# An antibody Fv against ribonuclease VapC

The starting design is an antibody Fv that sits on a largely helical face of ribonuclease VapC from an unclassified Microbacterium, mainly through its heavy chain. All structures and outcomes here are computed, and none has been checked by experiment.

Target: MILVDSSMWIDYFRAAPSPRRSRMEALIIGGGEVVLTEPVVMELLSGVRGSKELALVESVAERVPVVAIDPSQDFRAAAELARASRSNGHPIRSMVDCLIAAVAIRNGIPLLHDDRDYGYLAEVSPLRFA

Starting design: VH: QVQLQESGPGLVAPSQSLSITCTVSGFSVAVRVINWVRQPPGKGLEWLGMIIPFRPPKYNSALKSRLSISKDNSKSQVFLKMNSLHTDDTARYYCARRRGLALDYWGQGTTVTVSS VL: DIVLTQSPASLSASVGETVTITCRASGNINGILAWYQQKQGKSPQLLVYYASNLEDGVPSRFSGSGSGTQYSLKINSLQPDDFGSYYCQHSDTDSVTFGGGTKLEIK

Binder residues are marked heavy or light, and unmarked residues belong to the target. Numbering is sequential along each chain.

CDR-H1 meets Arg63, Val64, Ile28 and Ile29, while CDR-H2 reaches Tyr12, Glu25 and nearby nonpolar residues. CDR-H3 touches Ile29 and Gly30, and CDR-L3 rests on Ala26 and Ile29. Each mutant is made from and compared with the working design, the best so far, and its substitutions are kept only if the prediction improves.

## CDR-H3 and CDR-H2

What happens with serine in place of heavy Gly100, whose backbone hydrogen-bonds to Gly30, and aspartate in place of heavy Leu101, which has no steady contact?

Result: Predicted affinity is higher, and this becomes the working design. The backbone bond persists and heavy Asp101 makes no steady contact, so the contacts leave the gain unexplained.

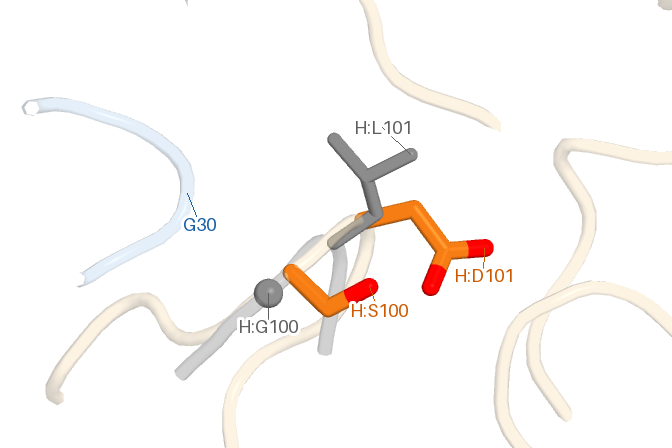
Heavy Ser100 and heavy Asp101 near Gly30, with old side chains gray, new ones orange and target residues blue. Dashes in these pictures mark polar contacts in a single prediction; the text counts only contacts that most of the models share.

Heavy Phe54 lies against Tyr12, Leu56, Ser59, Val60 and Val64. How does methionine fare there, with tyrosine in place of heavy Ser100, Gly30's backbone partner?

Result: The mutant is a poorer predicted binder. Methionine trades Ser59 and Val64 for Phe13, and heavy Lys58 loses its Glu25 salt bridge, though bonds form elsewhere. A rigid ring may suit this mostly nonpolar patch better.

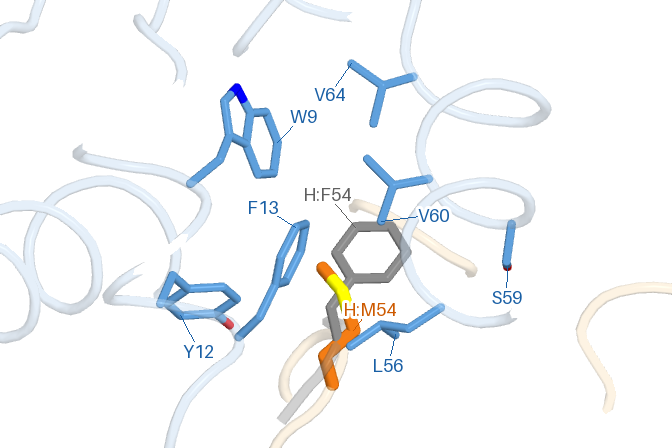
Heavy Met54 with Tyr12, Phe13, Leu56 and Val60.

What about threonine in place of heavy Arg32, which grazes Gly31, phenylalanine in place of heavy Arg98, on Ile29, and aspartate in place of heavy Ser100, bonded to Gly30?

Result: The predicted effect is negative. The Ile29 and Gly30 contacts survive and heavy Arg99 gains a salt bridge to Glu33, while threonine has no steady partner. No clear cause emerges.

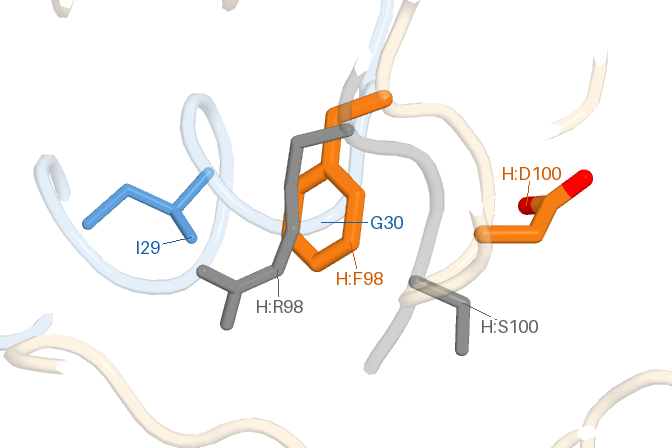
Heavy Asp100 and heavy Phe98 beside Ile29 and Gly30.

## CDR-H2 at Tyr12 and Glu25

Heavy Arg55 forms a salt bridge with Glu25, leans on Tyr12 and Arg21, and hydrogen-bonds to the Tyr12 and Arg14 backbones. What follows from glutamate there, plus methionine in place of heavy Phe54 on the nonpolar patch?

Result: Predicted affinity is far lower, and no reliable pose emerges. Methionine kept a pose earlier, so suspicion falls on glutamate, which Glu25 could repel.

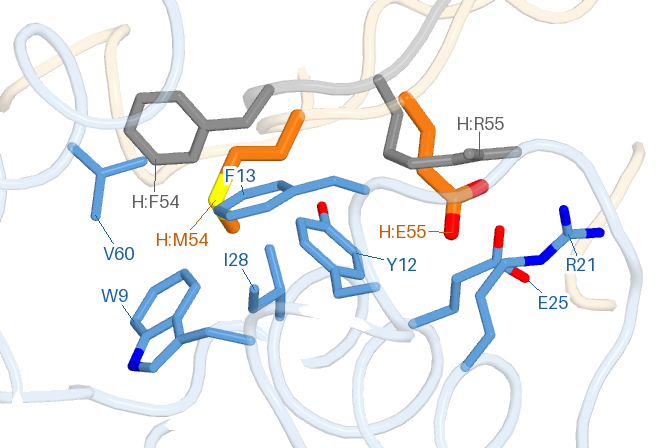
Heavy Met54 and heavy Glu55 laid onto the earlier pose, near Tyr12, Arg21 and Glu25.

Heavy Pro53 touches Ile28 and bonds through its backbone to Tyr12. What if histidine replaces it, with serine in place of heavy Phe54 on the nonpolar patch and glutamine in place of heavy Ser100 at Gly30?

Result: This is a poorer predicted binder. The pose shifts, bringing histidine to Tyr12, Phe13 and Leu56 and serine into a hydrogen bond with Glu25, while the Gly30 bond remains. These polar replacements probably cannot match the lost hydrophobic packing.

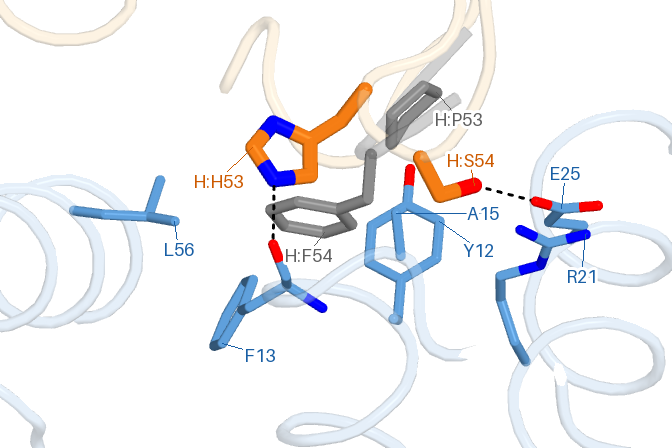
Heavy His53 and heavy Ser54 near Tyr12 and Glu25, with the old binder laid onto the new pose.

How does the design respond to isoleucine in place of heavy Pro53, at Tyr12 and Ile28, and leucine in place of heavy Arg55, Glu25's partner?

Result: The predicted effect is strongly negative, with no dependable pose. Leucine cannot form the salt bridge, and removing proline may loosen the loop.

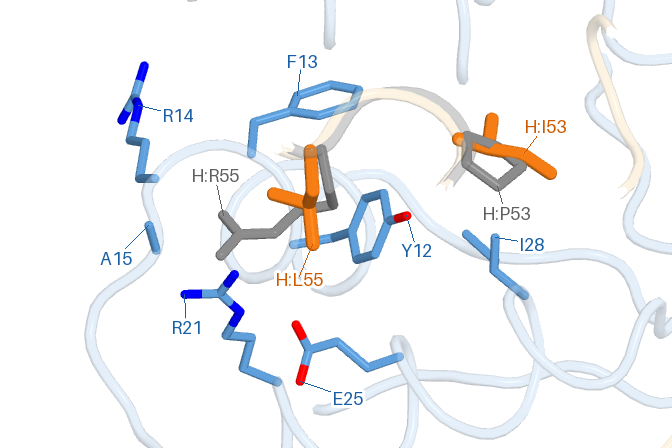
Heavy Ile53 and heavy Leu55 with Tyr12, Glu25 and Ile28.

## CDR-H1 and its neighboring loops

What comes of serine in place of heavy Ala30, on Arg63, isoleucine in place of heavy Val31, on Val64, and alanine in place of heavy Arg98, on Ile29?

Result: A better predicted binder emerges and becomes the working design. Serine stays on Arg63, isoleucine spans Arg63, Val64 and Pro65, and alanine only brushes the target. Heavy Arg32 gains a Glu33 salt bridge and heavy Asp101 a backbone bond to Gly30, although some other contacts go. Broader packing and these bonds may explain the gain, but no substitution is isolated.

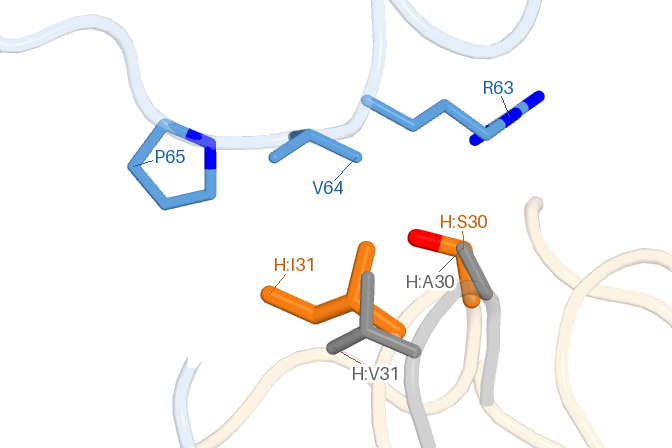
Heavy Ser30 and heavy Ile31 with Arg63, Val64 and Pro65.

What is the effect of isoleucine in place of heavy Val33, against Ile28, and valine in place of heavy Ala102, which skims Gly30?

Result: Predicted affinity is much lower, and the binder cannot be placed with confidence. Either enlargement may crowd a tight space.

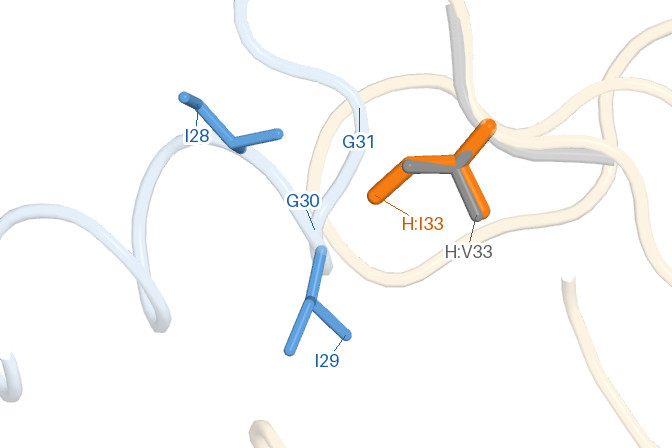
Heavy Ile33 laid onto the earlier pose, near Ile28 and Ile29.

How about tryptophan in place of heavy Ser30, on Arg63, serine in place of heavy Pro53, at Tyr12 and Ile28, and aspartate in place of heavy Arg55, paired with Glu25?

Result: The mutant is a far poorer predicted binder, lacking a trustworthy pose. Repulsion from Glu25 is plausible, though added bulk or loop flexibility could contribute.

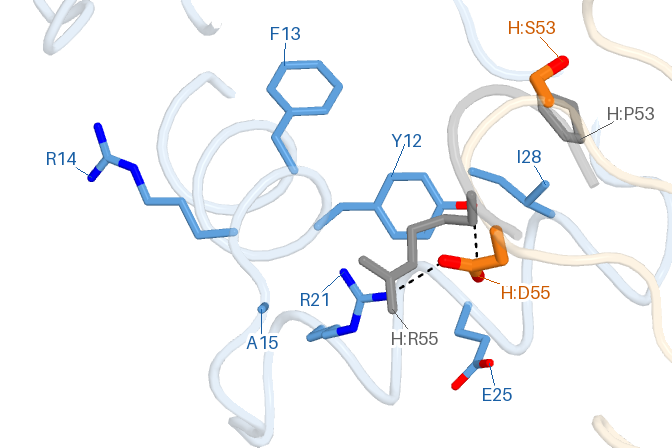
Heavy Ser53 and heavy Asp55 with Tyr12, Glu25 and Ile28.

What does threonine do in place of heavy Arg55, at Tyr12, Arg21 and Glu25, alongside leucine in place of heavy Ala102, by Gly30?

Result: The predicted effect is sharply negative, and the pose is uncertain. The missing positive charge, crowding by leucine, or both may be responsible.

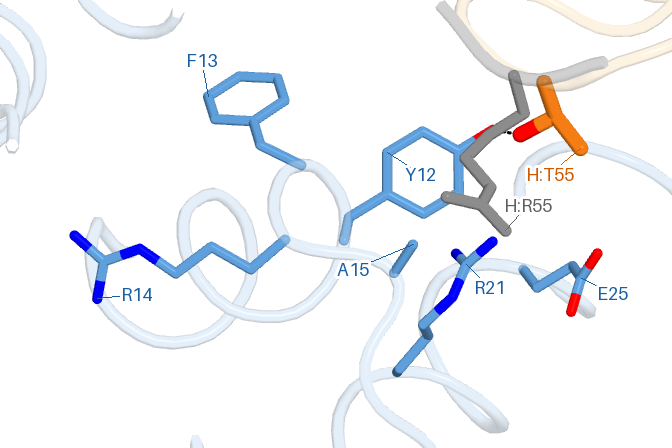
Heavy Thr55 with Tyr12, Arg21 and Glu25.

What follows from isoleucine in place of heavy Val33 and lysine in place of heavy Pro53, both on Ile28, plus valine in place of heavy Arg99, which grazes Gly30 and Gly31?

Result: Predicted affinity is far lower, with no convincing pose. Both mutants carrying heavy Ile33 behave this way, hinting at limited room without proving it.

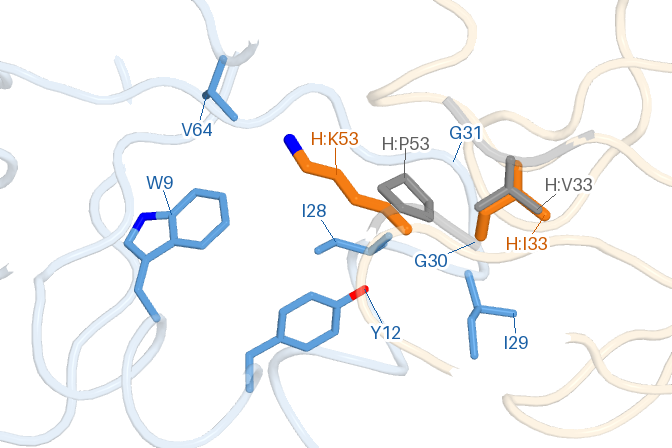
Heavy Lys53 and heavy Ile33 laid onto the earlier pose, near Tyr12 and Ile28.

## Around Glu33 and Arg63

Heavy Arg32 pairs with Glu33. How does tyrosine fare there, with serine in place of heavy Ala98, lightly touching Ile29 through Gly31, and asparagine in place of heavy Asp101, bonded to Gly30?

Result: The predicted effect is negative. Serine remains marginal and the Gly30 bond holds, but tyrosine offers Glu33 only a hydrogen bond. Losing the charge pair is a likely cost.

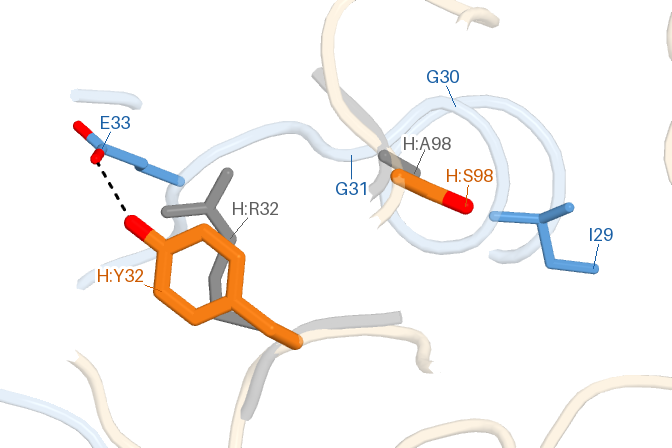
Heavy Tyr32 and heavy Ser98 with Ile29, Gly31 and Glu33.

What happens with glutamate in place of heavy Ser30, on Arg63, phenylalanine in place of heavy Ile31, spanning Arg63 to Pro65, and asparagine in place of heavy Asp101, at Gly30?

Result: Predicted affinity is lower, although glutamate adds an Arg63 salt bridge and a Ser59 hydrogen bond. Heavy Phe31 trades Pro65 for Val60, heavy Phe54 leaves Val64, and heavy Asn73 leaves Arg63. Disturbed packing may outweigh the new bonds.

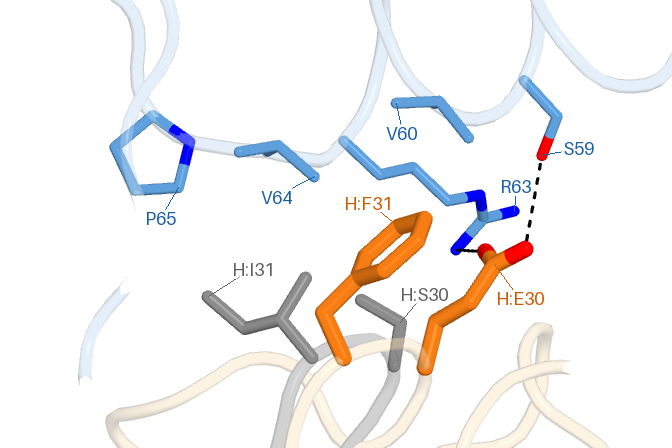
Heavy Glu30 and heavy Phe31 with Ser59, Arg63 and Val64.

## The light chain and the surface around Gly30

What about phenylalanine in place of heavy Ser100, bonded to Gly30, and valine in place of light Thr93, against Glu25, Ala26 and Ile29?

Result: Predicted affinity is about the same, so neither is kept. Both positions retain their contacts, probably because one uses its backbone and valine resembles threonine in shape.

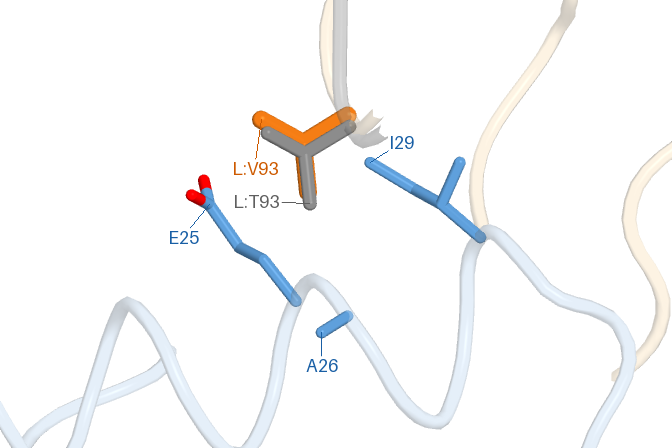
Light Val93 with Glu25, Ala26 and Ile29.

What comes of serine in place of heavy Asp101, bonded to Gly30, and leucine in place of light Ile29, which lacks steady contact?

Result: The predicted effect is neutral, and the working design stands. Leucine gains no contact, and serine keeps the backbone bond, which apparently needs no acidic side chain.

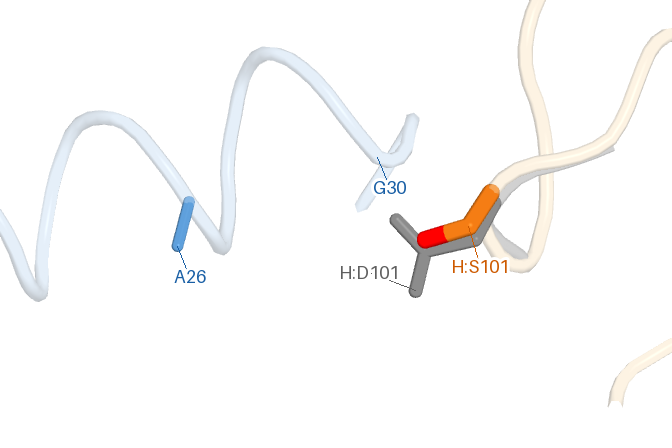
Heavy Ser101 with Ala26 and Gly30.

How does methionine fare in place of heavy Ile31, along Arg63 to Pro65, with tryptophan in place of heavy Ala102, which skims Gly30?

Result: This is a much poorer predicted binder with no reliable pose. Every mutant enlarging heavy Ala102 shares that fate, suggesting crowding, though each carries another substitution.

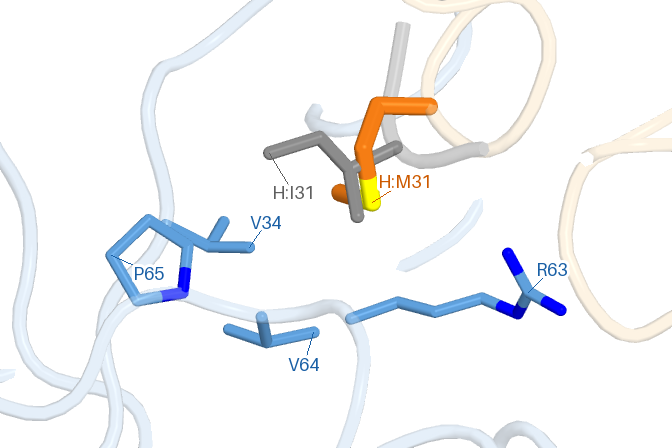
Heavy Met31 with Arg63, Val64 and Pro65.

What is the effect of tyrosine in place of heavy Arg32, Glu33's partner, and valine in place of light Thr93, on Glu25, Ala26 and Ile29?

Result: Predicted affinity is lower. Tyrosine touches and hydrogen-bonds to Glu33, while heavy Ile31 leaves Arg63. Valine keeps its contacts and was tolerated earlier, so the lost salt bridge is the likelier cause.

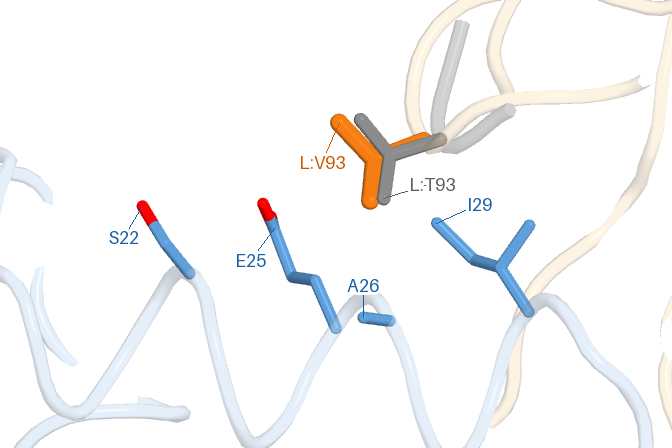
Light Val93 with Ser22, Glu25, Ala26 and Ile29.

## The whole interface

The best design overall is a far better predicted binder than the start. It carries Ser30, Ile31, Ala98, Ser100 and Asp101, all in the heavy chain.

Final design: VH: QVQLQESGPGLVAPSQSLSITCTVSGFSVSIRVINWVRQPPGKGLEWLGMIIPFRPPKYNSALKSRLSISKDNSKSQVFLKMNSLHTDDTARYYCARARSDALDYWGQGTTVTVSS VL: DIVLTQSPASLSASVGETVTITCRASGNINGILAWYQQKQGKSPQLLVYYASNLEDGVPSRFSGSGSGTQYSLKINSLQPDDFGSYYCQHSDTDSVTFGGGTKLEIK

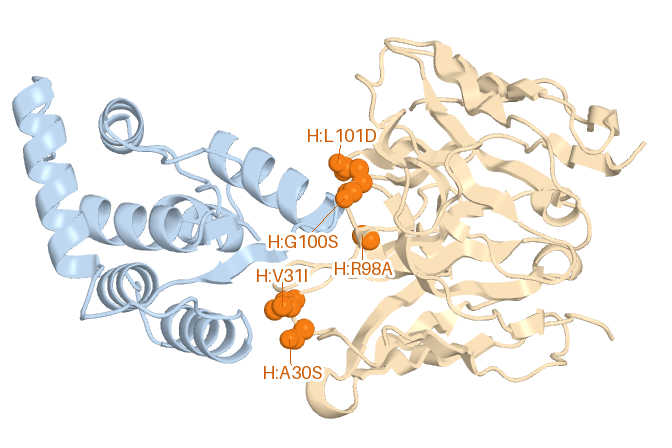
The final complex, with side chains that differ from the start shown as spheres.

The predictions favor a CDR-H2 with rigid heavy Pro53 at Tyr12 and Ile28, aromatic heavy Phe54 against Tyr12, Leu56, Val60 and Val64, and positively charged heavy Arg55 facing Glu25. In CDR-H1 they favor small heavy Ser30, branched nonpolar heavy Ile31 along Arg63 to Pro65, and heavy Arg32 paired with Glu33. Heavy Met50, heavy Ile52 and light Thr93 cover Ile29. Heavy positions 100 and 101 hold Gly30 through their backbones and appear more tolerant.

Because substitutions come in groups, individual assignments remain inferences. Still, the predictions argue against removing either salt-bridging arginine, replacing the proline and phenylalanine of CDR-H2, or enlarging heavy Val33 or heavy Ala102.